Client: The target is a GPW/gp25 family protein from Cyanophyceae.

Target sequence: MTGRKNLVQAVLNRLHTRQGELAELGHPDYGSRLHELMGELNSDRTRRLAELYLRQCLAQESRIAEVVEVSFEPPQRDLGLQTTLAAQVILRPVDELATIVLNVTLAL

Starting minibinder: DKTSILVFVLLAKRKGRPFAVSLIYNPDDGEVEFYYDGKPFRGSAEAREEALELIREALEIEENEDGEDSEANREAVIHRFRDFMFEILEELEQ

The two are predicted to dock like this:
Amino acid sequence: MTGRKNLVQAVLNRLHTRQGELAELGHPDYGSRLHELMGELNSDRTRRLAELYLRQCLAQESRIAEVVEVSFEPPQRDLGLQTTLAAQVILRPVDELATIVLNVTLAL
Amino acid sequence: DKTSILVFVLLAKRKGRPFAVSLIYNPDDGEVEFYYDGKPFRGSAEAREEALELIREALEIEENEDGEDSEANREAVIHRFRDFMFEILEELEQ
């Protein structure tokens, strides 16, 4: 397994941890604010905040040299009972040419 | 590109508790791995085969980026991944 796998796990841990959850352990900034968007509509504002929160979360990970791109799928027509937000994030690790393509679905 | 690790993650909330289900495809070994809240789980053979099929479709769409239907195809694959990830999450919620 490559060092990229270890980085993927670190990224996923940061994304799934609510920022502030580890404050009692001395890590108040660890995690993401994406959970604050749950319950919101998939609006332009929500997507703008999601990008900000994604970039803020990933900036904490020193093994990421660059967040190359954050893009969003258009809001889908409501064919189901759930509203979701779908983002694609392209990450370039330090000292590597190959990227990590991260597809995040947030259940709003 | 074709050497990139593909990661799909669903961040959801059930009964007021946030959960994450993720799928990691590593092109170096062609393996798919499932994780629930950072812990690996094996998944059924059927779930693993479906994940690989969805990944193959996603890679084929990437290869045809300038195709007339590329945007619609990408959206369809993303919807299938979302449905698949919710099914996995629901099965794990016990």
């Amino acid at each position: 397994m490559t060092g990229r796998k270890n980085l993927v796990q670190a990224v996923l841990n940061r994304l799934h941890t609510r920022q502030g959850e580890l404050a009692e352990l001395g890590h108040p900034d660890y995690g993401s604010r994406l959970h604050e968007l749950m319950g919101e509509l998939n609006s332009d504002r929500t997507r703008r905040l999601a990008e900000l929160y994604l970039r803020q979360c990933l900036a904490q990970e020193s093994r990421i040299a660059e967040v190359v791109e954050v893009s969003f799928e258009p809001p889908q027509r409501d064919l189901g009972l759930q509203t979701t937000l779908a983002a694609q994030v392209i990450l370039r690790p330090v000292d590597e040419l190959a990227t990590i393509v991260l597809n995040v679905t947030l259940a709003l | 590109d074709k050497t990139s690790i593909l990661v799909f993650v669903l961040l959801a909330k059930r009964k007021g508790r946030p959960f994450a289900v993720s799928l990691i495809y590593n092109p170096d070994d062609g393996e798919v791995e499932f994780y629930y809240d950072g812990k690996p789980f094996r998944g059924s053979a059927e779930a693993r085969e479906e994940a690989l099929e969805l990944i193959r479709e996603a890679l084929e769409i990437e290869e045809n980026e300038d195709g007339e239907d590329s945007e619609a195809n990408r959206e369809a694959v993303i919807h299938r991944f979302r449905d698949f990830m919710f099914e996995i999450l629901e099965e794990l919620e016990q």

Consultant: All structures and effects on binding here are a prediction model's informed guesses, not measurements.

Client: The first round is S4A/I5A/L11I. Binder S4 hydrogen-bonds to target T99, I5 rests on target R4 and V8, and L11 on target L15, H16 and L106.

Consultant: Binding is expected to stay about the same. A5 moves to target I100, and I11 keeps L15 and L106 but loses H16. Both still pair with the target's backbone, which may explain the tolerance.

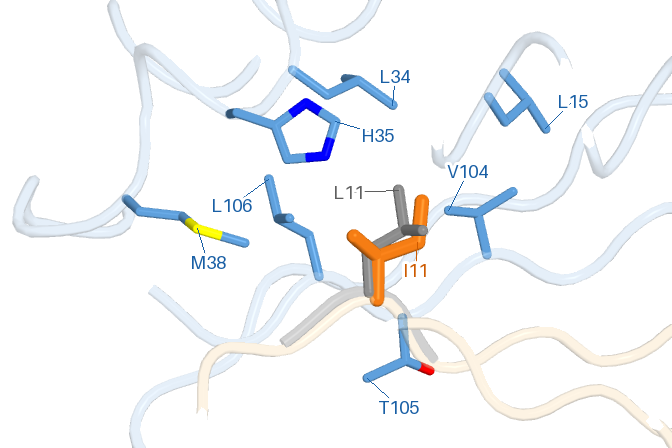
L11I near target L15, V104 and L106, with the old side chain gray, the new orange and target residues blue. In every panel, a dashed line is a polar contact in that particular model; the description keeps to bonds found in a majority of the models.

Client: What about V7Y/E33A/I78M? V7 sits against target V8, L12 and L102, E33 forms a salt bridge with target K5, and I78 touches target E73.

Consultant: This is expected to be a much weaker binder. The pose shifts, Y7 loses valine's hydrophobic contacts, the salt bridge disappears and M78 meets target N103. Tyrosine may be too bulky here, though its effect isn't isolated.

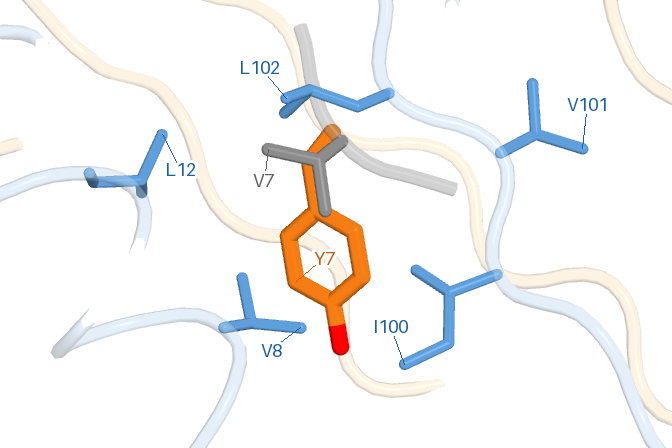
V7Y beside target V8, L12 and L102.

Client: And I5L/L11I/G38V? I5 and L11 have their original contacts, while G38 grazes target Q9, N13 and H16.

Consultant: That is expected to hurt. L5 trades target V8 for M1 and I100, V38 meets target N13, and binder I24 loses target L12. Since L11I appeared in a neutral round, I5L or G38V seems the likelier cause.

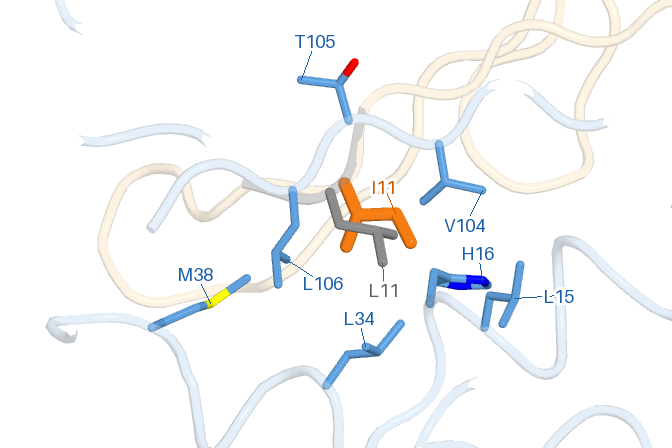
L11I among target L15, H16 and L106.

Client: Next is I5A/D37N/F86R. Beyond I5's contacts with target R4 and V8, D37 hydrogen-bonds to target H16, and F86 lies on target Q82 and T84.

Consultant: The model makes it less likely to bind. A5 again meets target I100, N37 scarcely reaches H16, and R86 replaces aromatic packing with a hydrogen bond to Q82. Losing the ring or the H16 bond could be responsible.

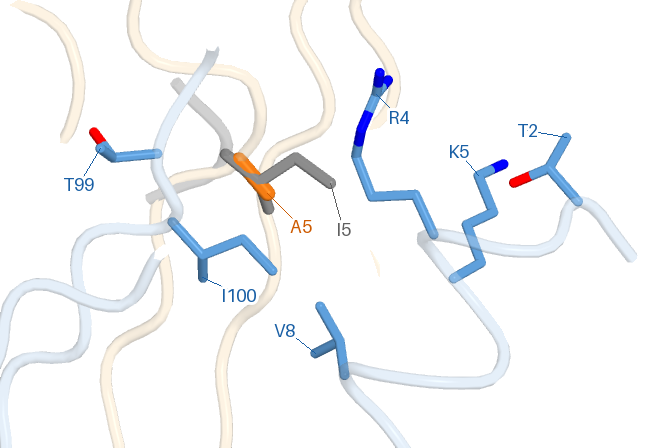
I5A near target R4, V8 and I100.

Client: How about I5L/R14S/I24L? I5 and I24 both touch target V8, I24 also touches target L12, and R14 has no stable partner.

Consultant: A weaker binder is expected. L5 leaves V8, L24 leaves L12, and binder V9 loses target L12 and V104. S14 still makes no lasting contact, so disturbed hydrophobic packing is the plausible reason.

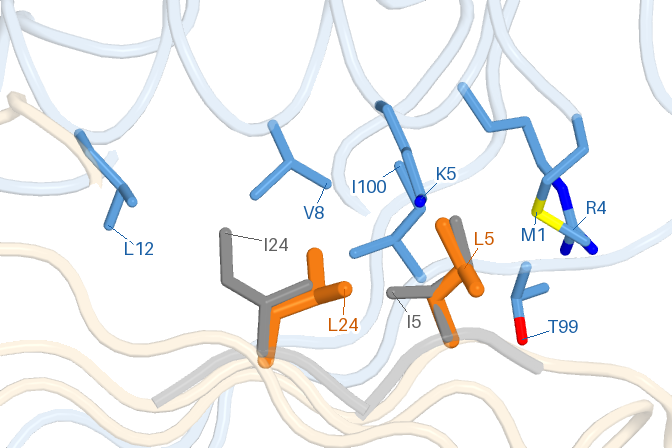
I5L and I24L around target R4, V8 and L12.

Client: What does T3I/N26D/G38A do? T3 has a backbone hydrogen bond with target R4, N26 brushes target M1 and R4, and G38 skims target Q9, N13 and H16.

Consultant: It is expected to help, and all three substitutions enter the baseline. I3 packs against target V101, D26 settles by target K5, and A38 hardly touches target N13. Binder K2 and S4 gain backbone pairing with target T99. Added hydrophobic contact and an acid near a lysine could both contribute.

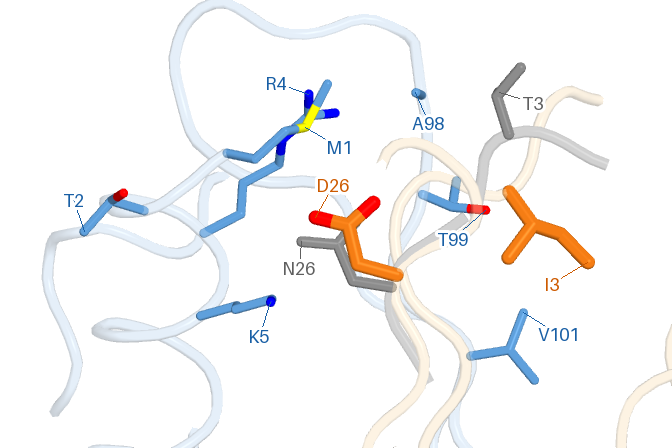
N26D and T3I near target R4, K5 and V101.

Client: From that baseline, S4A/L11I/D37N? S4 contacts target R4 and T99, L11 touches target L15, H16, V104 and L106, and D37 leans on H16.

Consultant: No real change is expected. A4 keeps its backbone pairing and adds target A98, perhaps offsetting I11's loss of H16 and V104 and N37's retreat from H16.

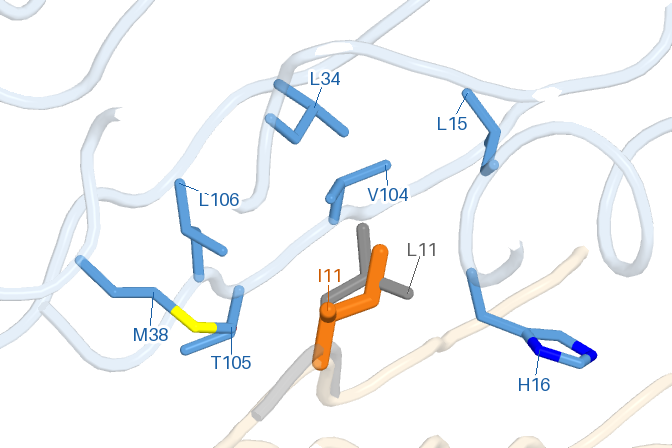
L11I beside target H16, V104 and L106.

Client: And S4Y/K13E/E71R? S4 holds target R4 and T99, K13 lies against target M38, and E71 has no consistent contact.

Consultant: By the model, it is about as likely to bind. E13 keeps M38 and gains a salt bridge to target R18, while Y4 only grazes T99 and R71 finds no partner. Gain and loss may cancel.

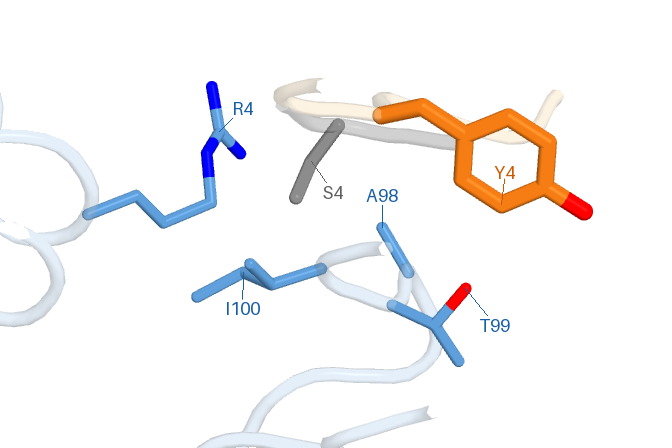
S4Y near target R4 and T99.

Client: Then I5A/E62Y/I78M? I5 touches target R4, K5, V8 and I100, E62 hydrogen-bonds to target Q88, and I78 meets target E73.

Consultant: This is expected to be a stronger binder, and it becomes the baseline. A5 retains R4 and I100. Y62 keeps the hydrogen bond and packs against Q88 and target V101, while M78 spreads across target F72, E73, A87 and Q88. Broader packing from the binder's helices probably matters, but I5A and I78M also appeared in losing rounds, so neither guarantees a gain.

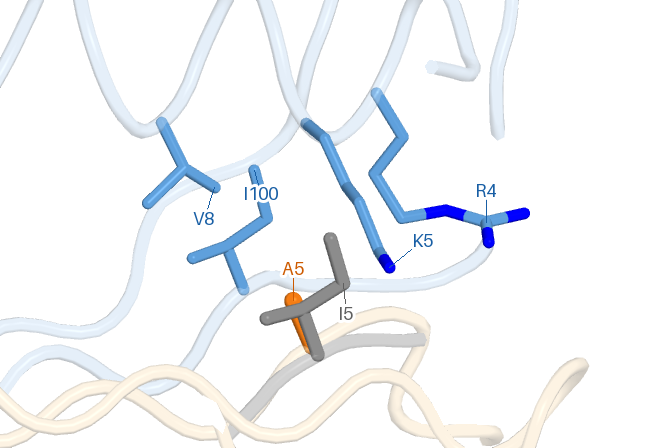
I5A beside target R4 and I100.

Client: What of S4E/H79Q/R82Y? S4 contacts target R4 and T99, H79 hydrogen-bonds to target E73, and R82 forms a salt bridge with E73 and a hydrogen bond with target T84.

Consultant: Those are expected to hurt. Q79 and Y82 give up these polar links, E4 comes near the like-charged target E96, and binder M78 loses much of its packing. Leaving E73 without these partners may be part of the cost.

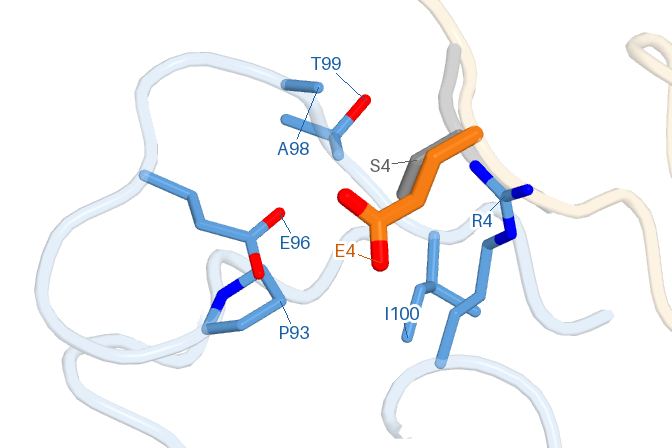
S4E near target R4, E96 and I100.

Client: And A12F/D29Q/E75L? A12 brushes target M38 and A107, D29 pairs with target K5, and E75 touches target P74.

Consultant: Predicted binding is essentially unchanged. F12 remains peripheral, L75 adds target E73, and Q29 drops the salt bridge. That bridge seems dispensable, unless the new packing compensates.

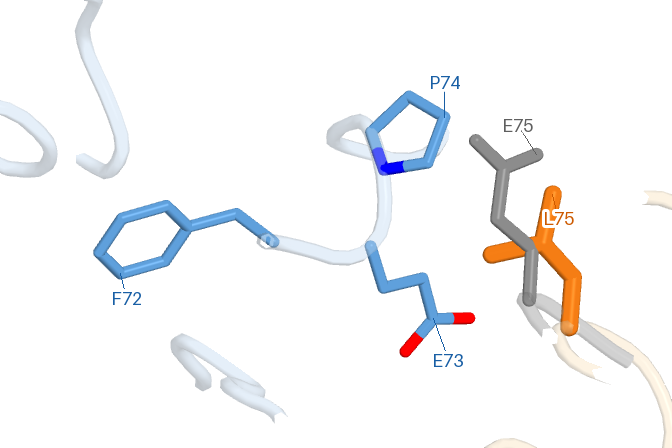
E75L beside target E73 and P74.

Client: How does I24V/D37N/R74A fare? I24 covers target V8 and L12, D37 touches target H16, and R74 has a salt bridge to target E69 and a hydrogen bond to target Q88.

Consultant: It is less likely to bind, according to the model. N37 stays on H16, but A74 loses both polar links, and V24 and binder V7 and V9 all lose L12. The pattern resembles I24L, suggesting that isoleucine's shape supports this patch, although R74A could matter too.

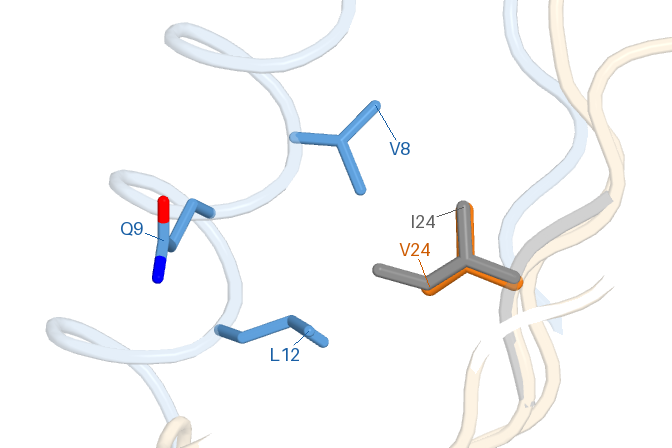
I24V near target V8 and L12.

Client: Next, K2W/F8H/K13Y? K2 touches target A98 and pairs with target T99, F8 lies on target N103, and K13 on target M38.

Consultant: The model finds it far less likely to bind. It cannot place the binder reliably, so there are no contacts to explain the drop or single out a substitution.

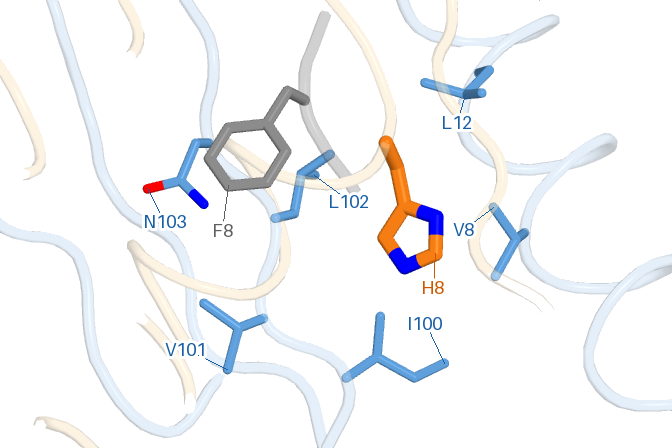
F8H laid onto the earlier design's pose, near target V101 and N103.

Client: What about L6E/A12G/D28I? L6 rests on target V101, A12 skims target M38 and A107, and D28 forms a salt bridge with target R4.

Consultant: Expect a weaker binder. E6 puts a charge against hydrophobic V101, I28 forfeits the salt bridge, and G12 stays marginal as a contact but may loosen the strand. Any of these could contribute.

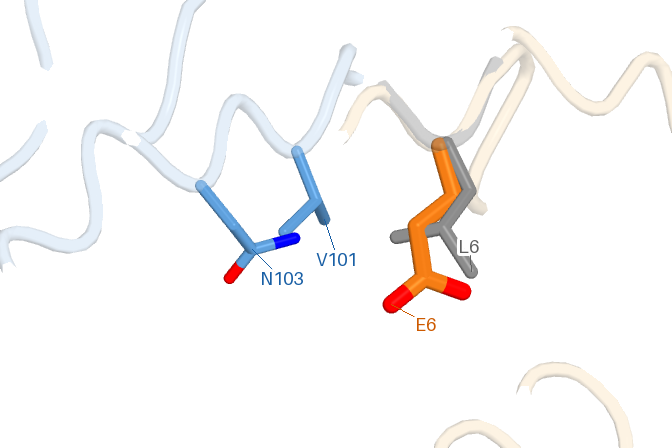
L6E beside target V101 and N103.

Client: And A5I/P18E/R74P? A5 touches target R4 and I100, P18 touches target R18 and H35, and R74 engages target E69 and Q88.

Consultant: The combination is expected to hurt. I5 regains target V8 and E18 forms a salt bridge with R18, but P74 has no steady partner, and proline may disrupt its helix. Together with R74A, this suggests the arginine's links matter.

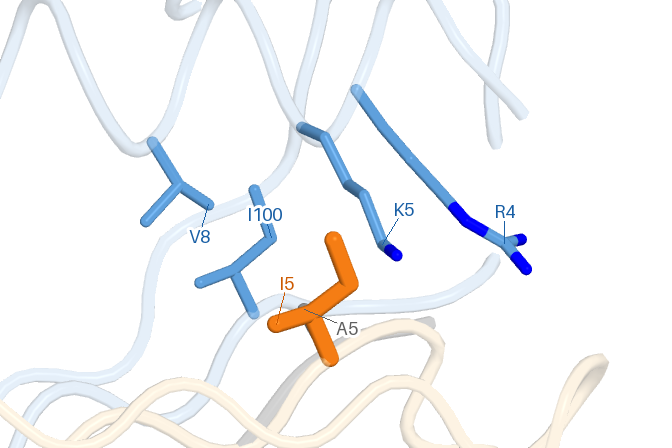
A5I near target R4, K5 and V8.

Client: What happens with D1E/K2I/L11A? D1 has no regular partner, K2 contacts target A98 and T99, and L11 nestles among target H16, L34, V104 and L106.

Consultant: A much weaker binder is expected. E1 makes only glancing contact and I2 preserves lysine's contacts. A11 keeps its backbone pairing but loses all its packing, and binder V9 loses target L12 and V104. Since isoleucine can be tolerated, position 11 probably needs hydrophobic bulk.

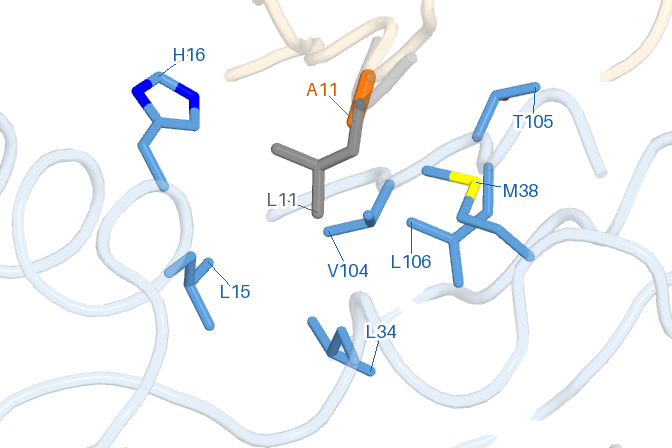
L11A among target L34, V104 and L106.

Client: Which design comes out best, and what does this target want?

Consultant: The best carries T3I/N26D/G38A and I5A/E62Y/I78M. It is expected to be a stronger binder than the start, with a confidently predicted interface.

Final sequence: DKISALVFVLLAKRKGRPFAVSLIYDPDDGEVEFYYDAKPFRGSAEAREEALELIREALEIYENEDGEDSEANREAVMHRFRDFMFEILEELEQ

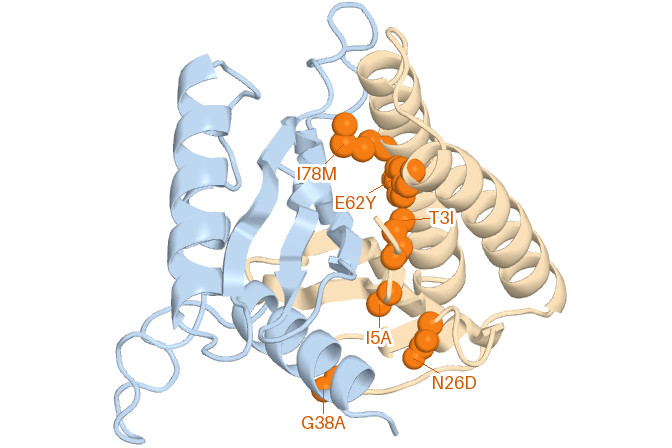
The final complex, target pale blue and binder pale orange, with side chains that differ from the start as orange spheres.

Consultant: The predictions favor a binder strand paired with the target's backbone from T99 to A107. Binder V7, V9 and I24 supply branched hydrophobic side chains around target L12, a large aliphatic residue at 11 meets target L106, and I3 and L6 cover target V101. Alanine suffices at binder position 5.

Around that core, they favor acids at binder 26, 28 and 33 facing target R4 and K5, Y62 and M78 packing around target Q88, and arginines at binder 74 and 82 facing target E69 and E73.

They argue against bulk at binder 7, a small residue at 11, charge at 6, reshaping I24 and removing those arginines. Because substitutions always come in groups, each preference remains an inference.